# Mutating a nanobody against the chaperone modulator CbpM

The target is the chaperone modulator CbpM from Aureivirga, possibly a single domain of it.

Target sequence: MMEDKLFTIEKICKIYKIKPDFVNELIEFELITIVSIEKTDYVDVESFSDLEKMIRLHNDLGINVQGIDAILHLQRKHRELRKKINRLEAKLRLYE

Starting nanobody, numbered sequentially along the chain: QVQLQESGGGLVQAGGSLRLSCAASGNTDSIIYMGWYRQAPGKERELVAGILGDIPLGYADSVKGRFTISRDNAKNTVYLQMNSLKPEDTAVYYCAVLGGDPGRRFGYDVYWGQGTQVTVSS

Predicted starting complex, target first:
């Protein structure tokens, strides 16, 4: 697999052309995951697709990190409620 | 899917007021964020004001104290009350919404209105 395994915060900022303050806020809100190896911090490769989407929310809609965190929280809640509704609707069909 | 209908734009003299409306229809239960954006000729589109649920997230510095965003959740309509208008506020104003579960990776879609022209004459 021709995939970079580890990226420093500095490298991420250069690749995605974003400011370190934005990346640091994402880390503070636990929106991206850091892996520490021998006292050097790297961004987990599994975070890259989520990072790209959060960058698009920031750049396309101008939403700051606090807003991104709130949006993701509400989306998770919405998904959980929809699953509950689907289960309840399936039970109602048993009485048809 | 969400459909957006913008209204309230027009021509107004400096110092005047306008109220923009953006009514959302369709799968409105999934709407989390609504916002107003503007694009003046020769400039990039900028965020004017955003609202999450019924809580305003913030305003552009250039409009603070003059513009107020609000939302009528019963009608799924977001408003932008624009007071003390200046010629610099002249732009096309766009409504945008973020839906909560469209089958995408983050579980969201962004929908944009067609825009409404606001022209403030001196």
């Amino acid at each position: 697999m021709m995939e970079d395994k580890l990226f420093t915060i500095e490298k991420i900022c250069k690749i995605y052309k974003i400011k370190p303050d934005f990346v640091n806020e994402l880390i503070e809100f636990e929106l991206i995951t850091i892996v520490s190896i021998e006292k050097t911090d790297y961004v987990d490769v599994e975070s890259f697709s989520d990072l790209e989407k959060m960058i698009r929310l920031h750049n396309d809609l101008g939403i700051n990190v606090q807003g991104i965190d709130a949006i993701l929280h509400l989306q998770r809640k919405h998904r959980e409620l929809r699953k509950k509704i689907n289960r309840l609707e399936a039970k109602l069909r048993l009485y048809e | 899917q969400v459909q957006l209908q913008e209204s309230g734009g027009g021509l107004v003299q400096a110092g005047g007021s306008l109220r923009l409306s953006c009514a959302a229809s369709g799968n409105t239960d999934s709407i989390i964020y609504m916002g107003w954006y503007r694009q003046a000729p020769g400039k990039e589109r900028e965020l004017v004001a955003g609202i999450l649920g019924d809580i305003p997230l913030g305003y552009a510095d250039s409009v603070k104290g003059r513009f107020t965003i609000s939302r009528d959740n019963a009608k799924n309509t977001v408003y932008l009350q624009m007071n003390s208008l200046k010629p610099e506020d002249t732009a096309v104003y766009y409504c945008a919404v973020l839906g909560g579960d469209p089958g995408r990776r983050f579980g969201y879609d962004v929908y944009w209105g067609q825009g409404t022209q606001v022209t403030v004459s001196s």

Every structure and effect described here comes from computation, and none has been confirmed by experiment.

## 1. Positions 52, 99 and 108

The first mutant changes the binder's L to D at position 52, G to I at 99 and Y to L at 108. L52, in CDR2, rests on target I71 and L74. In CDR3, G99 has no steady partner and Y108 lies against target Q75.

Predicted affinity is reduced, so the starting design remains the parent. No reliable pose emerges. A carboxylate facing hydrophobic side chains is plausibly costly, but the mutations cannot be separated.

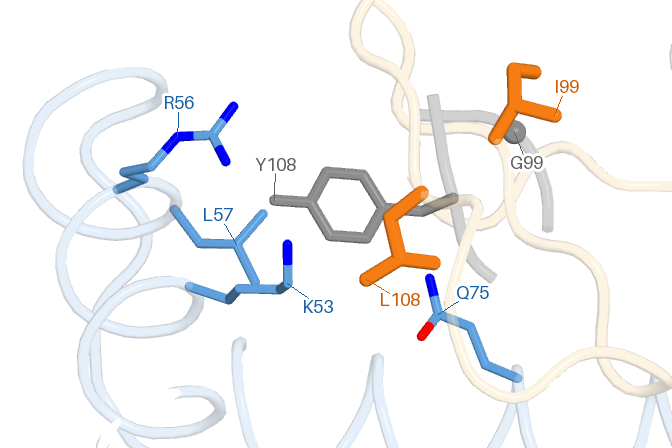
Y to L at 108 and G to I at 99 (old side chains gray, new orange), with target K53, R56, L57 and Q75 in blue. The close-ups each come from a single predicted structure, whose polar contacts are dashed; the text counts only contacts that most of the models share.

## 2. Positions 96 and 99

A to F at position 96 accompanies G to Y at 99. A96 grazes target L61, while G99 has no regular contact.

Judged against the parent, the modelled hold is looser, and the mutant is dropped. Its placement is uncertain; the base of CDR3 may lack room for aromatic rings.

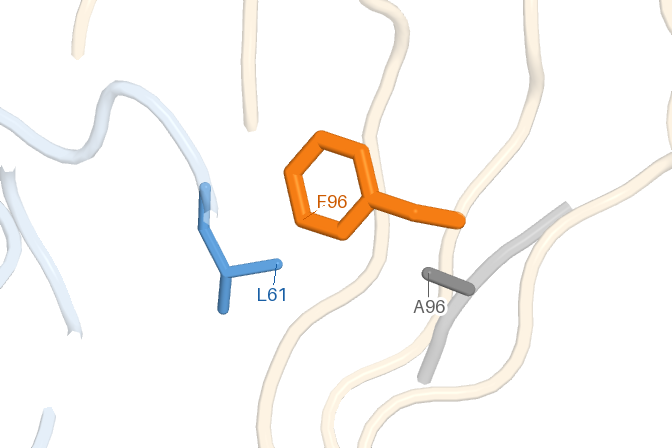
A to F at 96, with target L61.

## 3. Position 106

F to R at position 106 replaces a CDR3 ring lying against target K53.

The mutant shows essentially unchanged predicted binding, and the parent stays. R106 finds no lasting partner, suggesting that the ring contributes little in this parent.

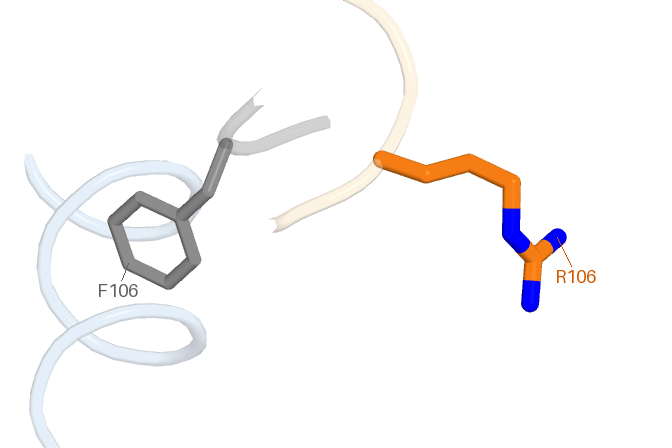
F to R at 106, with no target residue near enough to draw.

## 4. Positions 108 and 110

Y to V at position 108 and V to R at 110 alter residues touching target Q75 and L61, respectively.

Computed binding drops, and neither is kept. No dependable structure shows why, though a charge beside the target's leucine may be unfavorable.

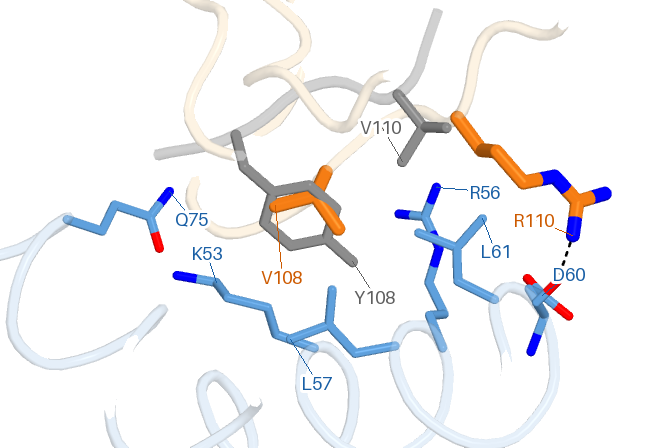
Y to V at 108 and V to R at 110, with target K53, R56, L57, D60, L61 and Q75.

## 5. Position 30

S to G at position 30 removes a CDR1 side chain with no steady target contact.

The prediction flags a possible affinity gain, and this mutant becomes the parent. G30 only brushes target H78, which hardly explains the gain; glycine may let the loop settle differently.

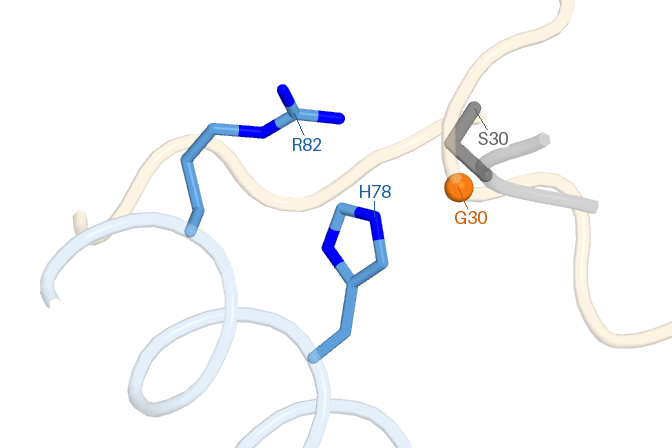
S to G at 30, with target H78 and R82.

## 6. Positions 29, 52 and 57

The mutations are D to F at position 29, L to V at 52 and L to I at 57. D29 forms a salt bridge with target R82, L52 covers target A70, I71 and L74, and binder L57 grazes target G67.

Predicted affinity improves, and all three are carried forward. V52 keeps the same hydrophobic patch, while I57 meets target G67 and makes a backbone hydrogen bond to target N64. F29 has no steady contact, and binder D101 loses its salt bridge to target R79. A better-seated CDR2 may outweigh the lost charge pairs.

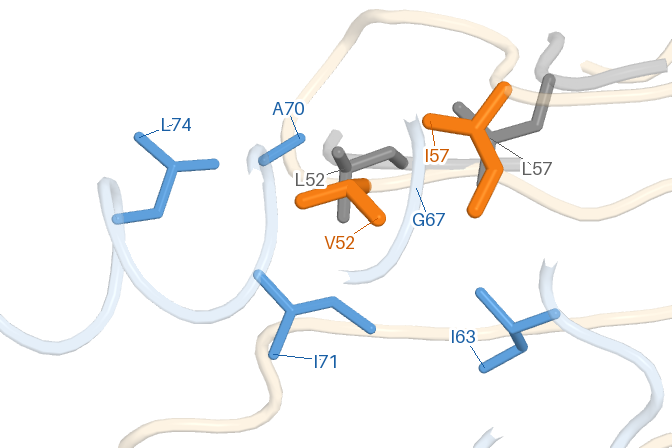
L to V at 52 and L to I at 57, with target I63, G67, A70, I71 and L74.

## 7. Positions 33, 103 and 108

Y to E at position 33 joins G to R at 103 and Y to L at 108. Y33, in CDR1, covers target L61, I63 and I71, and G103 skims target R79. Y108 touches target L57 and hydrogen-bonds to the backbone of target K53.

Against the parent, the modelled hold is far looser, and the mutant is discarded. No trustworthy pose results. Trading a ring for a charge on a hydrophobic patch is a likely, though unisolated, cause.

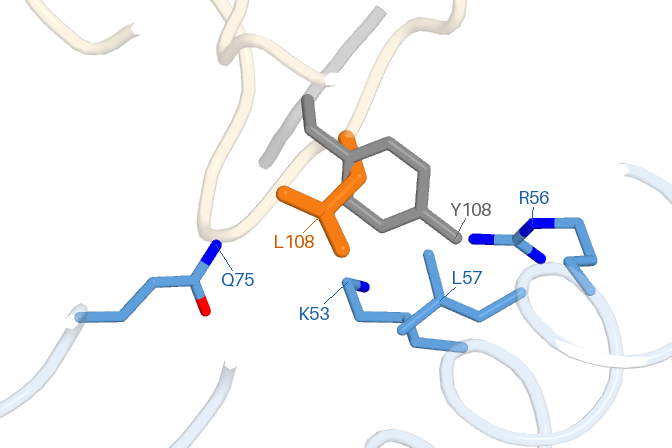
Y to L at 108, with target K53, R56, L57 and Q75.

## 8. Positions 33 and 57

Y to D at position 33 is paired with I to W at 57. Y33 sits on target L61, I63 and I71, and I57 engages target N64 and G67.

The mutant shows much poorer predicted binding and is set aside. Its pose is unresolved. An acid at 33 is again suspect, although tryptophan may also crowd target G67.

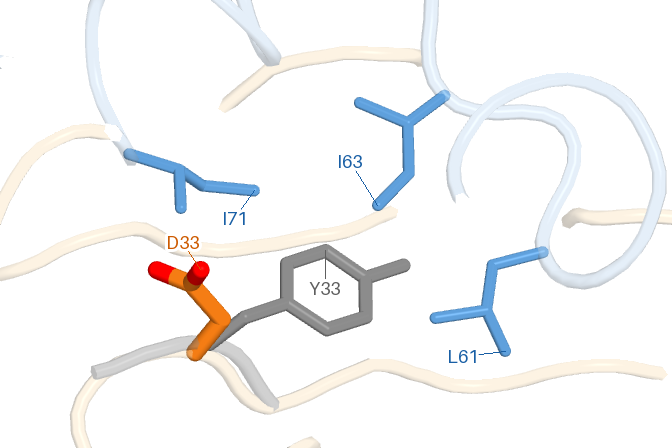
Y to D at 33, with target L61, I63 and I71.

## 9. Positions 32 and 100

I to V at position 32 comes with G to A at 100. I32 contacts target I71, L74 and Q75; G100 has no consistent partner.

Computed binding rises, giving a new parent. V32 preserves those contacts, and A100 reaches target Q75. The added methyl may fill a gap or steady CDR3, but neither mutation is tested alone.

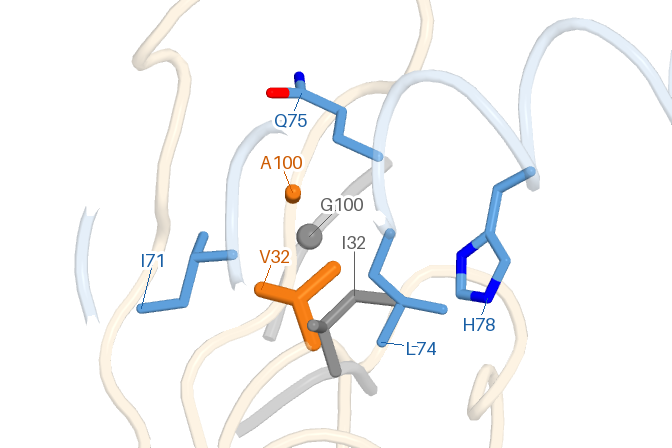
I to V at 32 and G to A at 100, with target I71, L74, Q75 and H78.

## 10. Positions 102, 105 and 106

CDR3 receives P to L at position 102, R to P at 105 and F to G at 106. P102 skims target R79 and R82, R105 forms a salt bridge with target D50, and F106 lies on target D50, K53 and L72.

The prediction points to little change in affinity, and the parent stands. L102 and P105 lack steady contacts, and G106 grazes target R56. The binder shifts, letting Y108 meet target R56 and hydrogen-bond to target D60, which may offset the losses.

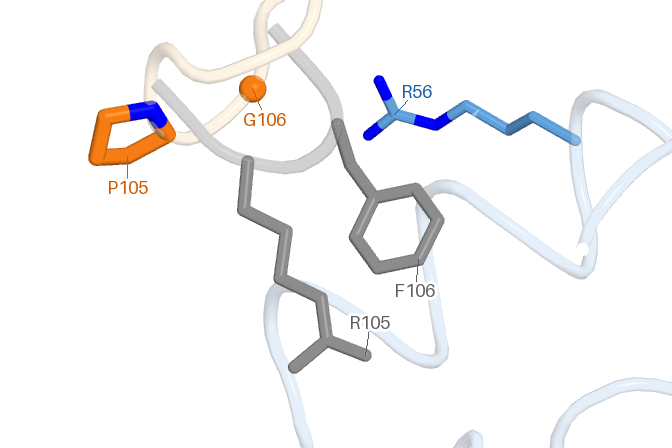
F to G at 106 and R to P at 105, with target R56.

## 11. Positions 29 and 32

F to D at position 29 and V to I at 32 restore starting residues. In this parent F29 rests on target H78 and R82, and V32 on target I71, L74 and Q75.

Predicted affinity is reduced, so F29 and V32 stay. In a shifted pose, D29 has no stable partner, I32 meets target K53 and Q75, and I57 loses its bond to target N64. The parent's pair probably helps align the binder along the helix.

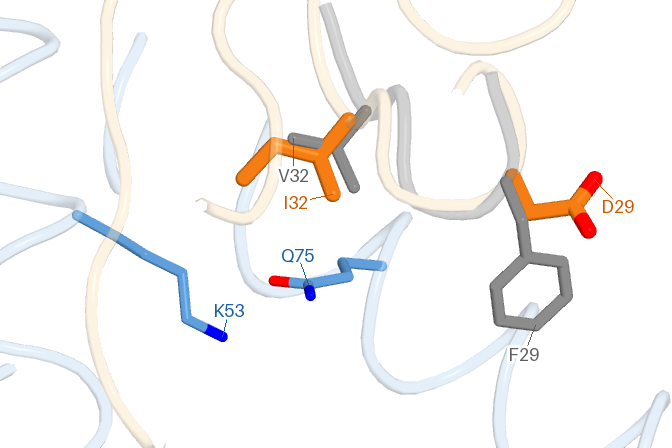
V to I at 32 and F to D at 29, with target K53 and Q75.

## 12. Positions 103, 104 and 105

This mutant carries G to D at position 103, R to E at 104 and R to P at 105. G103 has no steady contact, R104 brushes target Q75, and R105 pairs with target D50.

Its modelled hold is neither firmer nor looser than that of the parent, which is retained. Neither acid engages the target, and P105 only skims target K53 and R79. The salt bridge appears dispensable here.

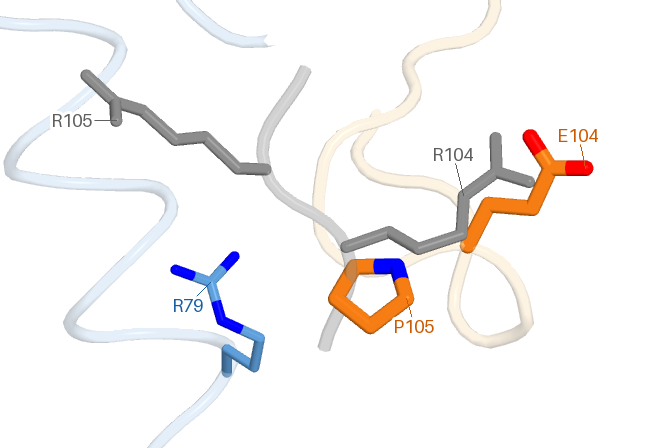
R to P at 105 and R to E at 104, with target R79.

## 13. Positions 102 and 108

P to A at position 102 accompanies Y to R at 108. P102 lightly touches target R79 and R82, and Y108 rests on target L57 and I71.

The mutant shows about the same predicted binding and is not adopted. A102 grazes target Q75, and R108 has no lasting contact. A shift brings F106 onto target R56, perhaps compensating for the missing tyrosine.

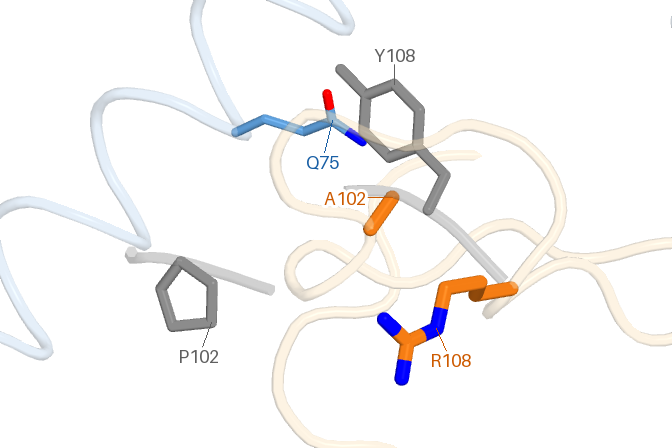
Y to R at 108 and P to A at 102, with target Q75.

## 14. Positions 30 and 32

CDR1 takes G to L at position 30 and V to L at 32. G30 brushes target H78, and V32 contacts target I71, L74 and Q75.

Computed binding stays level, leaving the parent in place. L30 settles on target H78 and L32 keeps the valine's partners, but A100 leaves target Q75. The extra bulk seems to trade one contact for another.

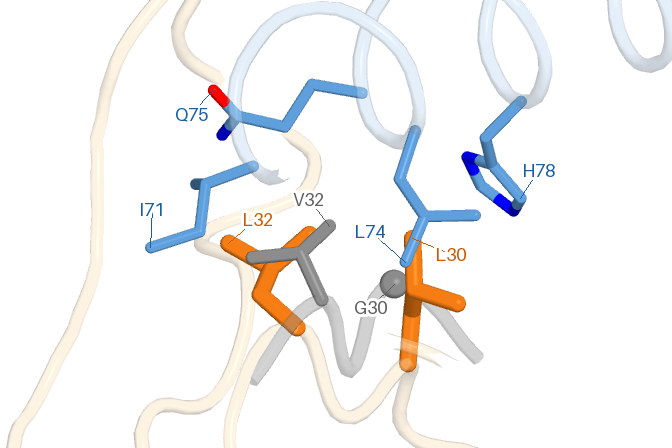
V to L at 32 and G to L at 30, with target I71, L74, Q75 and H78.

## 15. Positions 102 and 110

P to L at position 102 is combined with V to T at 110. P102 just reaches target R79 and R82, while V110 sits on target L61.

The prediction signals a possible affinity gain, and both mutations enter the parent. T110 keeps its contact. L102 lies against target H78 and R79, with a backbone hydrogen bond to the latter. F29 gains target L81 and I85 and a backbone hydrogen bond to target H78. Replacing proline may let CDR3 fit the helix more closely, though leucine finds no such seat in mutant 10, and threonine may contribute.

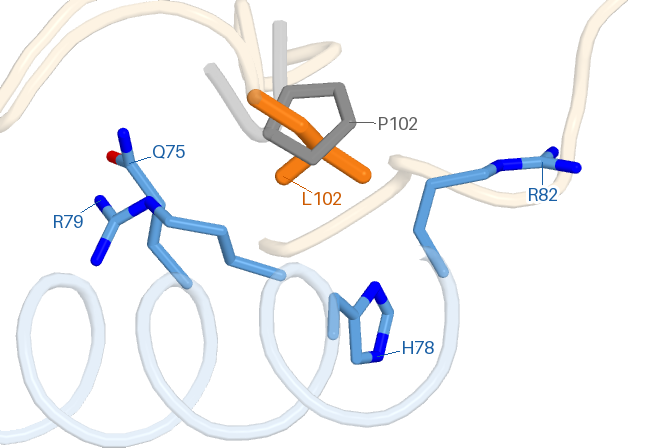
P to L at 102, with target Q75, H78, R79 and R82.

## 16. Position 58

G to N at position 58 adds a side chain at a CDR2 site with no steady contact.

Predicted affinity is essentially unchanged, and G58 stays. N58 touches target N64 and hydrogen-bonds to the backbone of target G62, but F29 loses target I85 and L98 loses target L61. A new hydrogen bond may bring little when it displaces water and other contacts loosen.

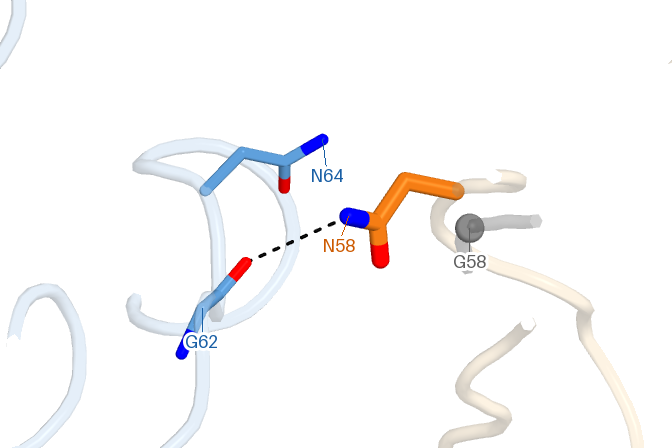
G to N at 58, with target G62 and N64.

## 17. Positions 58 and 106

G to N at position 58 now comes with F to G at 106. G58 lacks a partner, whereas F106 nestles among target D50, K53, M54, L57 and L72, with a backbone hydrogen bond to K53.

Judged against the parent, the modelled hold is looser, and the pair is dropped. N58 bonds to the backbone of target G62 and N64, and G106 to target R56, but the binder shifts and F29 leaves target L81 and I85. Since N58 alone is neutral, losing the ring is the likely cause.

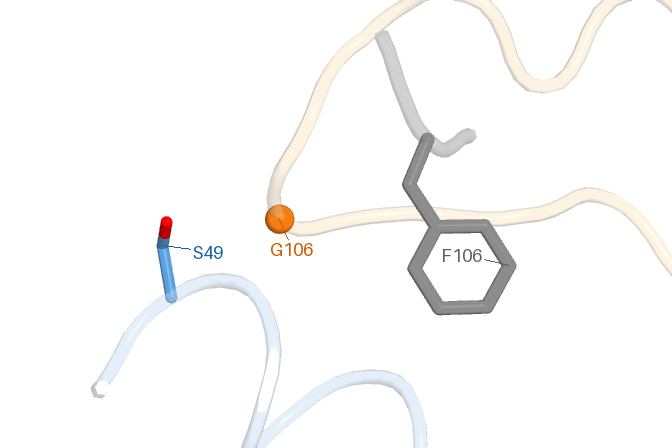
F to G at 106, with target S49.

## 18. Positions 105 and 106

R to P at position 105 joins F to G at 106. R105 pairs with target D50, makes backbone hydrogen bonds to target Q75 and R79, and lies near like-charged target R76. F106 occupies the patch around target M54, L57 and L72.

The mutant shows poorer predicted binding and is not kept. P105 has no steady contact, G106 merely grazes target R56, and F29 again loses target L81 and I85. These mutations are tolerated in mutant 10, suggesting that their cost depends on how fully the parent's loop is engaged.

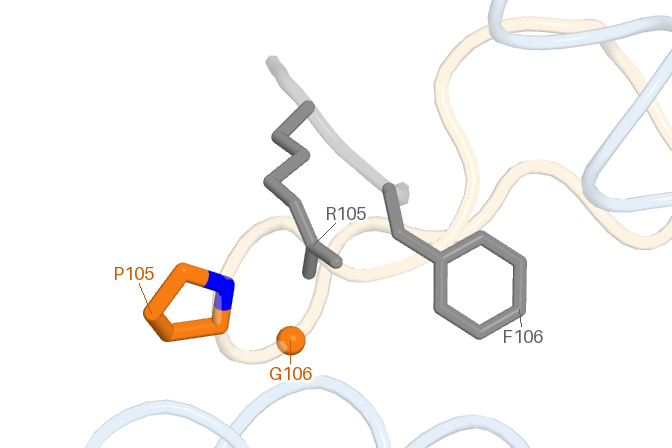
F to G at 106 and R to P at 105, with no target residue near enough to draw.

## What the predictions favor

The best design is mutant 15, which differs from the start by F29, G30, V32, V52, I57, A100, L102 and T110. Its predicted binding is far better than the starting design's, and its modelled interface is moderately confident.

Final sequence: QVQLQESGGGLVQAGGSLRLSCAASGNTFGIVYMGWYRQAPGKERELVAGIVGDIPIGYADSVKGRFTISRDNAKNTVYLQMNSLKPEDTAVYYCAVLGADLGRRFGYDTYWGQGTQVTVSS

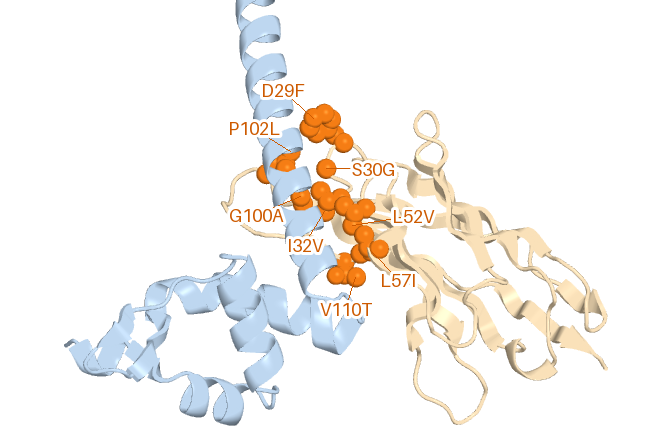
The final complex, with the target pale blue, the binder pale orange and side chains that differ from the start as orange spheres.

The predictions favor a largely hydrophobic binding face. At its center, modest aliphatic side chains at binder positions 32 and 52 cover target I71 and L74, while Y33 covers target I63 and I71, and I57 meets target G67. Binder Y37, L98, T110 and W112 surround target L61.

On one flank, binder F29, A100 and L102 follow the target helix from Q75 to I85, supported by backbone hydrogen bonds, with glycine preferred to serine at 30. On the other, F106 supplies a ring for target M54, L57 and L72, which appears to matter once CDR3 is closely seated.

The predictions disfavor mutants with acids at 33 or 52, arginine at 110, or bulk at 96 and 99, although each is seen only alongside other mutations. Individual salt bridges appear expendable, and added contacts bring little when they loosen the fit elsewhere.